# Fitting a nanobody to a Flavobacterium tail assembly chaperone-like protein

This site asks a binder to cover hydrophobic side chains while satisfying the polar groups scattered among them. It belongs to a phage tail assembly chaperone-like domain-containing protein from Flavobacterium, and combines a helical face with a loop offering a tryptophan, a lysine and exposed backbone. All structures here were computed, and every statement about binding rests on a prediction of interface quality, not a measurement.

Target sequence: MKSNDAILENVKLTRNTLLTDSDWSQVPDSPLSEEKKAEWQKYRQELRDLTTLDNLATVIWPTKPL

Starting nanobody: QVQLVESGGGLVQPGGSLRLSCAASRSIDKNHIAGWYRQAPGKERESVASHYLFGVLAYADSVKGRFTISRDNAKNTVYLQMNSLKPEDTAVYYCTTLDVRGGEQSWGQGTQVTVSS

Structure prediction before any mutation:
């Protein structure tokens, strides 16, 4: 496995873990305000977009809402 | 919450070496990604080196072969060994960690590295 493949695998594993840990923010009866829900949606979209980058060595991880 | 404190910066001549240290206030373990970023005046912050899970290391092309990230979990410390330093390496260097369980990020206050004759 080339080093870029190992980095991509690691980025995907980390992204998937962060997405799973934030699934609560997206359930139909979430207690979040519409504004807060949109903040979590943006965070989750930024996570999904990380794997489309050409240079995975320079990933800057999005900051989760609070 | 992990607090991070960087040290080891300073003034060095081109071609010289520095070793940066980042002390964490709590344990960093197999679930933590660690990294070093830098920011020069008037420029955007850039990732320099990352220590991913399972010992996978990543470097920016501009420092590959010259910089080495490492960590000592027993000392809760992350290091950046910087060799063959160039004036363009001048920046404030920040240590970061990400706990992949829950997504908590921490950043240090930074340490200045100046490469100049």
């Amino acid at each position: 496995m080339k080093s870029n493949d190992a980095i991509l695998e690691n980025v995907k594993l980390t992204r998937n873990t962060l997405l799973t840990d934030s699934d609560w923010s997206q359930v139909p009866d979430s207690p979040l305000s519409e504004e807060k829900k949109a903040e979590w949606q943006k965070y989750r979209q930024e996570l999904r977009d990380l794997t489309t980058l050409d240079n995975l060595a320079t990933v800057i991880w999005p900051t989760k809402p609070l | 919450q992990v607090q991070l404190v960087e040290s080891g910066g300073g003034l060095v001549q081109p071609g010289g070496s520095l070793r940066l240290s980042c002390a964490a206030s709590r344990s960093i373990d197999k679930n933590h990604i660690a990294g070093w970023y830098r920011q020069a005046p008037g420029k955007e912050r850039e990732s320099v080196a990352s220590h991913y899970l399972f010992g996978v290391l990543a470097y920016a092309d501009s420092v590959k072969g010259r910089f080495t990230i490492s960590r000592d979990n027993a000392k809760n410390t992350v290091y950046l060994q910087m060799n063959s330093l160039k004036p363009e390496d001048t920046a404030v260097y920040y240590c970061t960690t990400l706990d992949v369980r829950g997504g908590e990020q921490s950043w240090g206050q930074g340490t200045q590295v100046t490469v100049s004759s």

Numbering runs sequentially along each chain, without an antibody scheme. Every replacement was made in the nanobody, and each variant was built on and compared with the current lead, initially the starting design.

## 1. L57→V

L57, in CDR2, only grazed target I7. Shortening it to valine left predicted affinity about the same, and the replacement was not kept. Valine made the same marginal contact, suggesting that little depended on it.

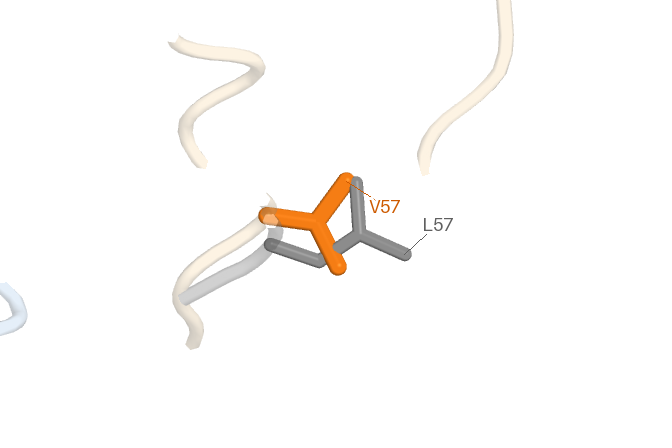
L57→V, with no target residue near enough to draw; close-ups show old side chains in gray, new ones in orange and target residues in blue. Only one of the repeated predictions is pictured each time, with dashes for its possible hydrogen bonds; some don't hold up in repeat predictions, and the text doesn't count them.

## 2. Y52→E, V56→L, R101→F

In CDR2, Y52 lay against target N10, V11 and W61, and V56 against target A6 and I7. R101, in CDR3, brushed target D21. Computed binding went down sharply, and no reliable pose emerged. Putting a carboxylate beside the target's valine and tryptophan was a plausible cause, though the three replacements could not be separated.

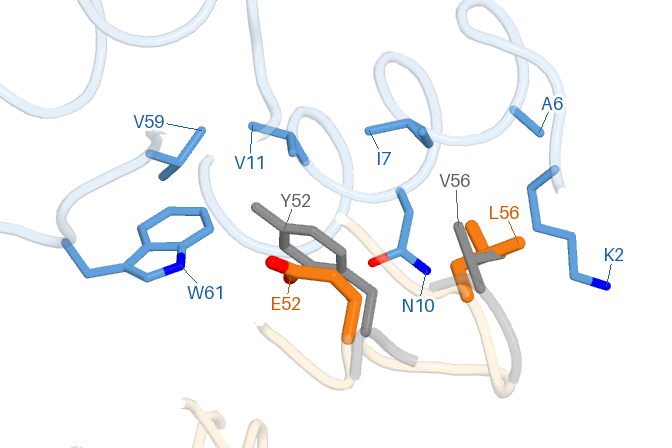
Y52→E and V56→L, with target A6, I7, N10, V11 and W61 among the residues drawn.

## 3. A58→V

The methyl group of CDR2 residue A58 rested on target I7 and A57. The valine variant was a better predicted binder and became the current lead. V58 kept both partners, probably filling the hydrophobic space between them more fully. Elsewhere, binder Y52 gained a hydrogen bond to target W61, and binder Q105 exchanged a bond to the backbone of target P62 for one to target T63.

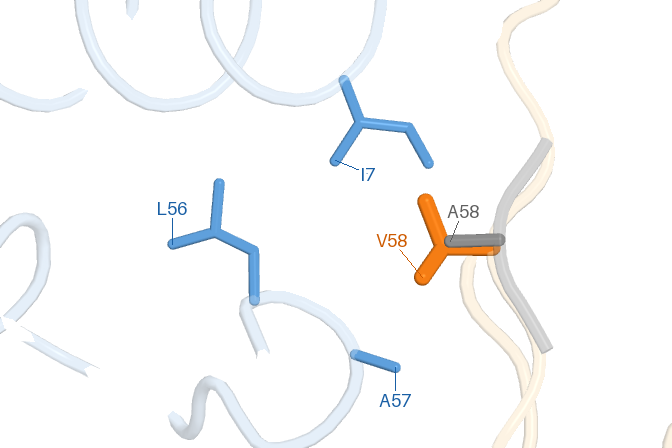
A58→V beside target I7, L56 and A57.

## 4. I33→S, L53→H

I33, in CDR1, packed against target T14, while L53, in CDR2, hydrogen-bonded through its backbone to target N10. Predicted affinity was far lower, and the complex could not be modelled with confidence. Both replacements traded aliphatic surface for polar groups, which may have weakened packing against the helix.

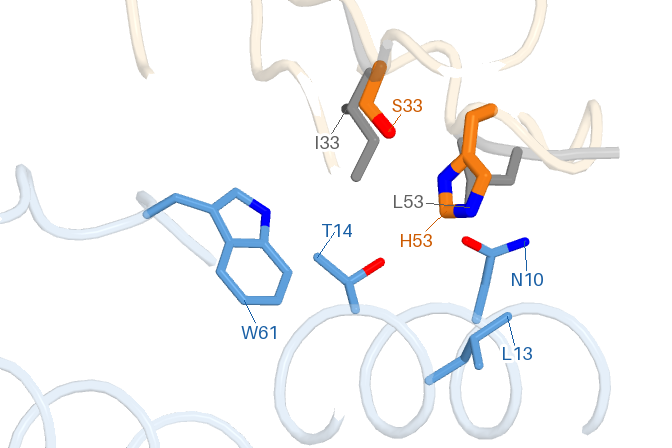
I33→S and L53→H laid onto the earlier design's pose, near target N10, L13, T14 and W61.

## 5. V100→Y

V100, in CDR3, contacted target T14. With tyrosine there, predicted affinity decreased, and the current lead stood. The ring actually reached further, covering target L13 and T17 as well as T14, so the contacts did not explain the loss.

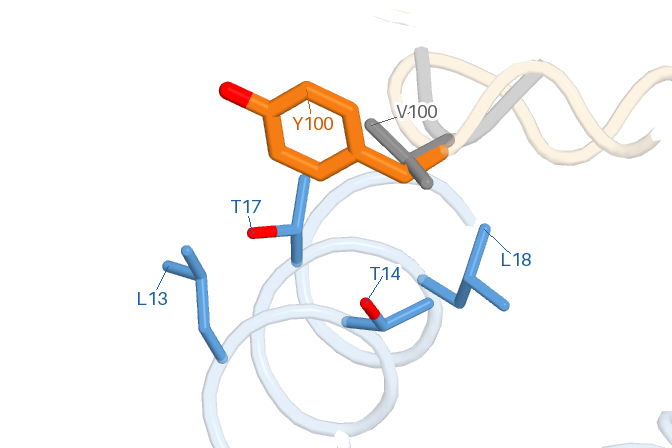
V100→Y against target L13, T14, T17 and L18.

## 6. G103→L

G103, in CDR3, sat just within reach of target L18, Y43 and K64. The leucine variant scored far below the current lead in predicted binding and had no dependable pose. There may have been no room for a side chain, or the loop may have needed backbone angles that glycine adopts most easily.

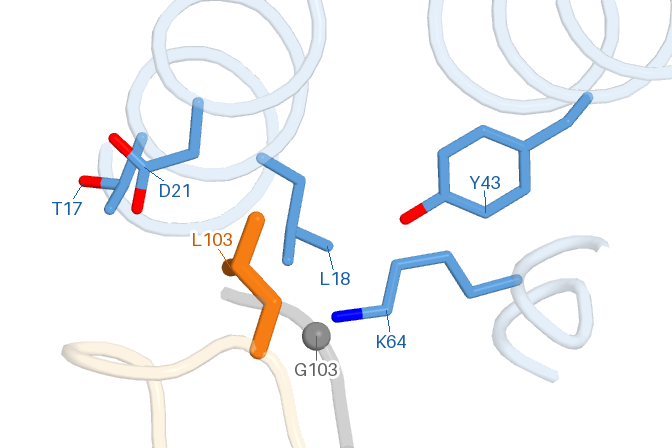
G103→L, with target L18, D21, Y43 and K64 among its surroundings.

## 7. V100→Y, G102→S

V100 touched target T14, and the backbone of nearby G102 hydrogen-bonded to target D21 and K64. Computed binding went up, and both replacements were carried forward. Y100 again spanned target L13, T14 and T17, while S102 kept only the bond to K64. Since tyrosine alone had lowered predicted affinity on the same background, serine made the difference, perhaps by settling the loop in a shape that suited the ring. Serine was not tested alone.

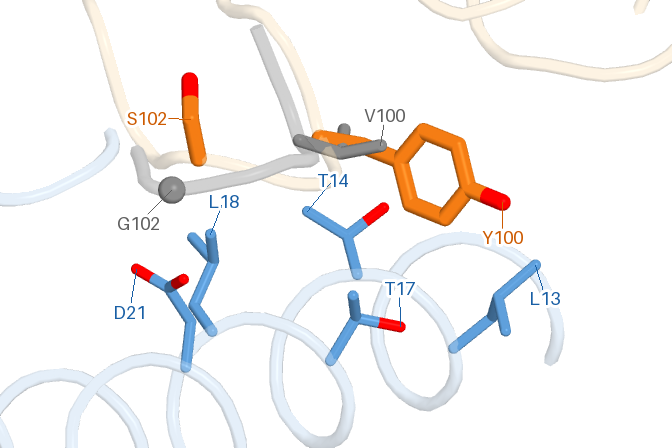
V100→Y and G102→S facing target L13, T14, T17, L18 and D21.

## 8. V56→F, L98→F, Y100→N

V56 covered target A6 and I7, L98 in CDR3 leaned on target W61, and Y100 lay across target L13, T14 and T17. This was a much poorer predicted binder, without a credible pose. The phenylalanines could have crowded sites fitted to smaller side chains, and asparagine could have left the helix uncovered.

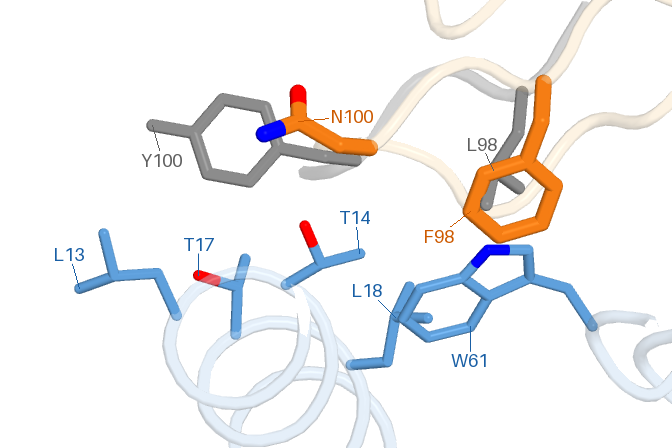
L98→F and Y100→N near target L13, T14, T17, L18 and W61.

## 9. F54→Y, Y59→F, S102→W

In CDR2, F54 packed against target L13 and Y59 skimmed target A57; the backbone of S102 bonded to target K64. Predicted affinity was essentially unchanged, so the current lead remained. Y54 only brushed target N10 and L13, F59 stayed marginal, and W102 preserved the backbone bond. Binder L53 picked up packing on target N10, while binder Y52 lost target V11. Position 102 apparently had room for a large ring, although opposing effects may have cancelled.

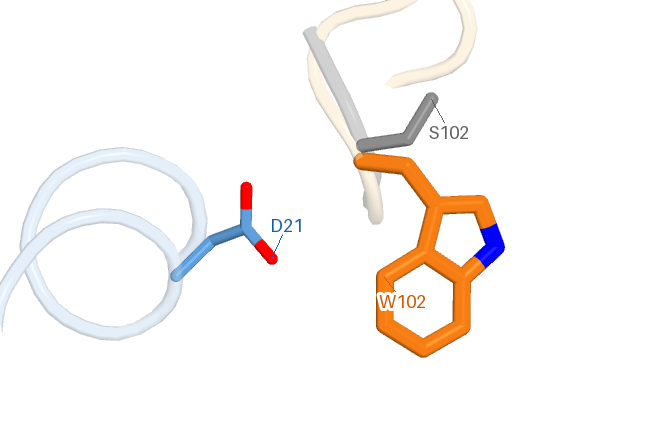
S102→W beside target D21.

## 10. Y52→V, R101→H

Y52 packed against target N10, V11 and W61 and hydrogen-bonded to W61, whereas R101 lightly touched target T17, L18 and D21. Predicted affinity fell steeply, with no trustworthy pose. Valine could supply neither the reach nor the hydroxyl of tyrosine, making it the likelier cause, though histidine may have contributed.

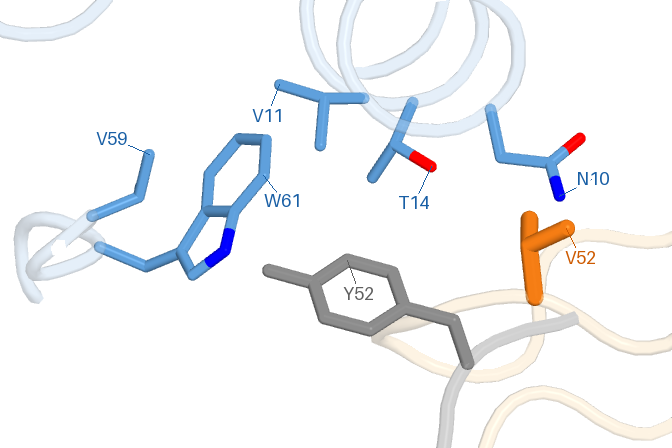
Y52→V among target N10, V11, T14, V59 and W61.

## 11. A34→V, S102→Y, E104→D

A34, in CDR1, had no persistent contact with the target. In CDR3, S102 and E104 both engaged target K64, through a backbone hydrogen bond and a salt bridge respectively. The variant scored above the current lead in predicted binding and replaced it. Both K64 interactions survived and V34 made no steady contact, so the contacts offered no explanation. Firmer internal packing or a less mobile salt bridge was possible, but no single replacement could be credited.

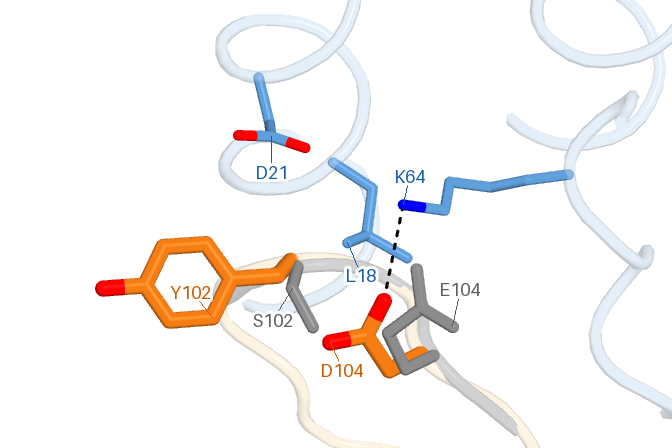
S102→Y and E104→D near target L18, D21 and K64.

## 12. H32→Y, L53→P, Y102→S

H32, in CDR1, had no steady target partner; the backbones of L53 and Y102 bonded to target N10 and K64 respectively. Computed binding dropped a long way. Y32 still made no lasting contact and S102 kept its bond, but P53, lacking an amide hydrogen, merely grazed N10. Binder F54 and Y100 both lost target L13, while binder V56 gained N10. Proline may have distorted CDR2, though its effect was not isolated.

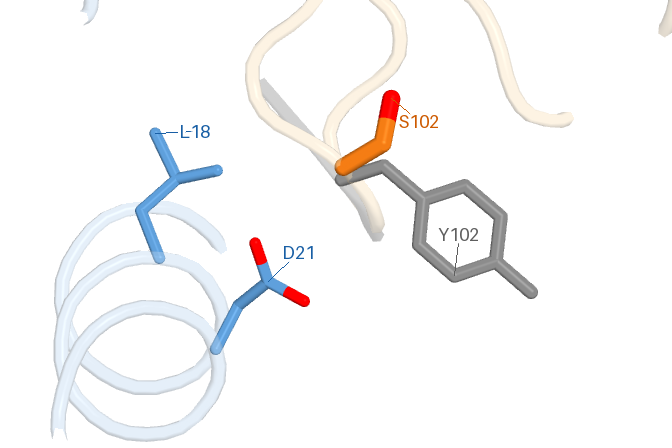
Y102→S beside target L18 and D21.

## 13. V34→A, Y100→V, Y102→S

V34 had no regular target contact, Y100 covered target L13, T14 and T17, and the Y102 backbone bonded to target K64. Restoring these earlier residues gave much lower predicted affinity. V100 reached only T14, S102 held its bond, A34 stayed out of contact, and binder I33 gained packing on target W61. Reduced helix coverage probably mattered in this version of the loop, but the other reversions could have shared the cost.

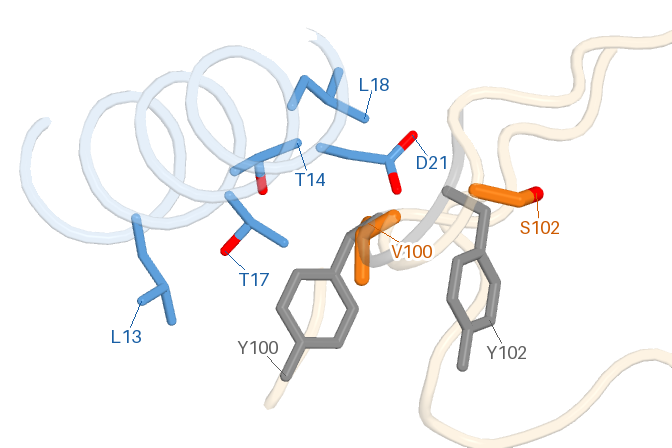
Y100→V and Y102→S opposite target L13, T14, T17, L18 and D21.

## 14. I33→M, Y52→N, D99→E

I33 rested on target T14, Y52 held target N10, V11 and W61, and D99 in CDR3 barely reached target L18. Predicted affinity decreased greatly, and the pose was unresolved. Asparagine can hydrogen-bond but probably could not replace the ring's packing; the two accompanying replacements left that reading uncertain.

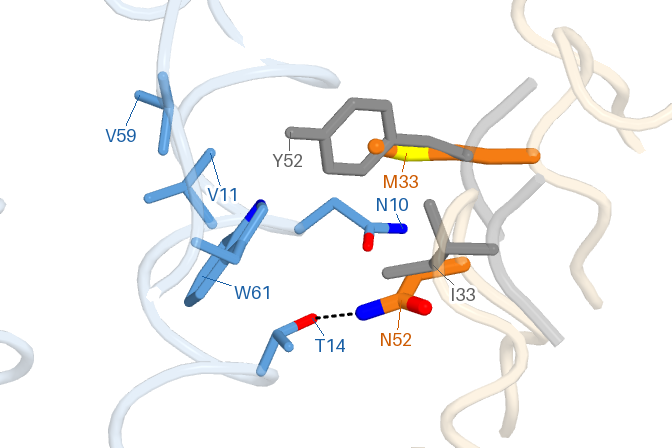
I33→M and Y52→N near target N10, V11, T14, V59 and W61.

## 15. Y52→H, L53→V, F54→L

These consecutive CDR2 residues engaged the target together: Y52 at N10, V11 and W61, L53 at N10, and F54 at L13. The result was a far poorer predicted binder with no convincing pose. All three side chains became smaller, plausibly leaving the loop too little surface against the helix.

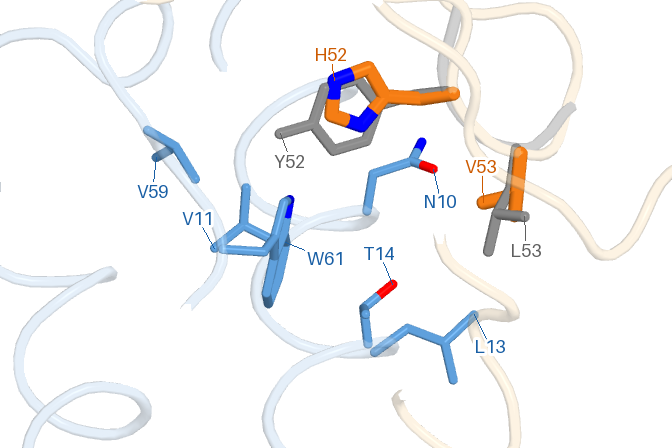
Y52→H and L53→V laid onto the earlier design's pose, with target N10, V11, L13, T14 and W61 nearby.

## 16. L53→H

L53 contributed a backbone hydrogen bond to target N10. With histidine alone, computed binding went down, and leucine stayed. H53 kept that bond, packed on N10 and added a hydrogen bond to target T14. Binder V56 also gained N10, but binder Y100 lost target L13, and binder Q105 switched from target T63 back to the P62 backbone. The local gains may have shifted the wider fit unfavorably. The milder loss than in variant 4 suggested that I33→S had contributed there, although the backgrounds differed.

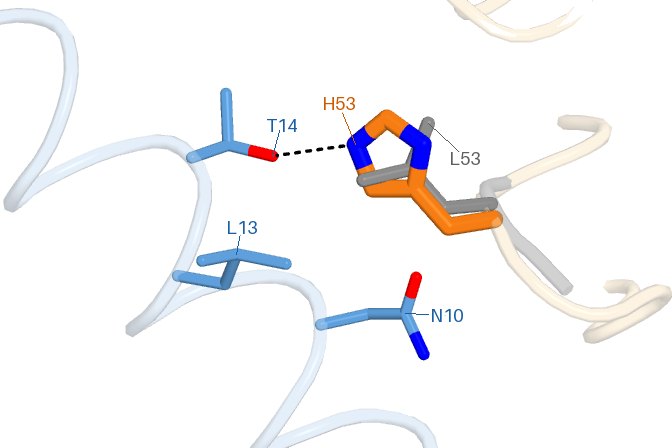
L53→H beside target N10, L13 and T14.

## 17. Y52→F, L98→F

Y52 and L98 both packed against target W61, with Y52 also hydrogen-bonding to it and contacting target N10 and V11. Predicted affinity was far lower, and no pose could be trusted. Losing the hydroxyl, crowding the tryptophan, or both could have been responsible; L98→F had also been present in variant 8.

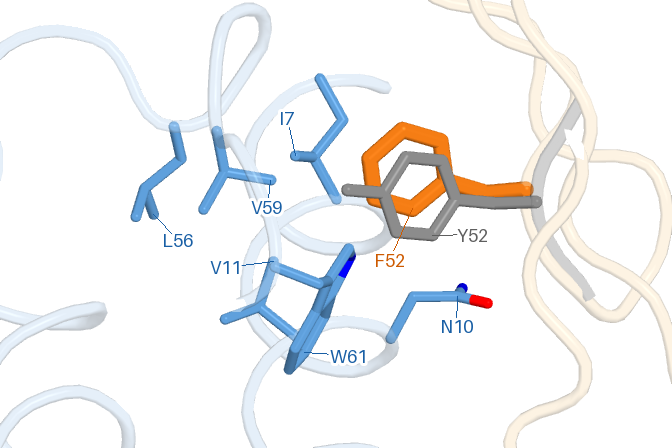
Y52→F, with target I7, N10, V11, V59 and W61 among the residues drawn.

## 18. F54→Y

F54 lay against target L13. Adding a hydroxyl left computed binding about level, and phenylalanine was retained. As in variant 9, Y54 only skimmed target N10 and L13, suggesting that close packing here was dispensable.

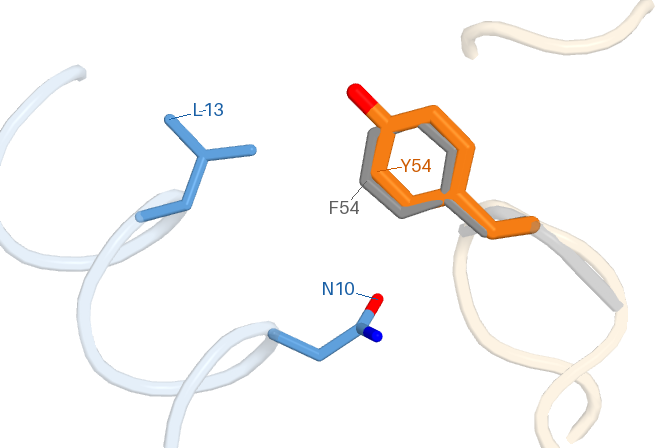
F54→Y next to target N10 and L13.

## The resulting design

The best design was variant 11, carrying A34→V, A58→V, V100→Y, G102→Y and E104→D. Its predicted affinity was far higher than the starting design's, and its modelled interface was confident. In the framework, binder R45 now packed on target I60, while the initial contacts of binder Y37 and S47 no longer appeared.

Final nanobody: QVQLVESGGGLVQPGGSLRLSCAASRSIDKNHIVGWYRQAPGKERESVASHYLFGVLVYADSVKGRFTISRDNAKNTVYLQMNSLKPEDTAVYYCTTLDYRYGDQSWGQGTQVTVSS

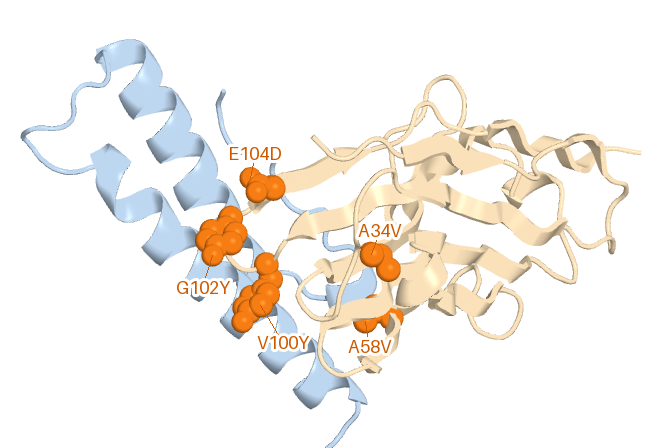
The final complex, with the target in pale blue, the binder in pale orange and side chains that differ from the start as orange spheres.

## What this target wants

The predictions favored a binder that gripped both the helix and the loop bearing target W61. At the center, binder Y52 supplied a ring and a hydrogen bond, with aliphatic L98 also against the tryptophan. Along the helix, they favored valines at binder 56 and 58 around target I7, isoleucine at 33 against target T14, and leucine at 53 with its backbone bonded to target N10.

In CDR3, the preferred arrangement was Y100 across target L13, T14 and T17, which helped only once G102 was also replaced. The backbone at binder 102 and an acidic side chain at 104 held target K64, and binder Q105 hydrogen-bonded to the adjoining target loop. Binder positions 54 and 57 tolerated the conservative replacements tested alone.

The clearest things to avoid, on these predictions, were leucine in place of G103 and histidine at 53. Every variant that replaced Y52 or put phenylalanine at 98 also lost its pose, though always with other replacements present. Additional contacts did not, by themselves, make a better predicted binder.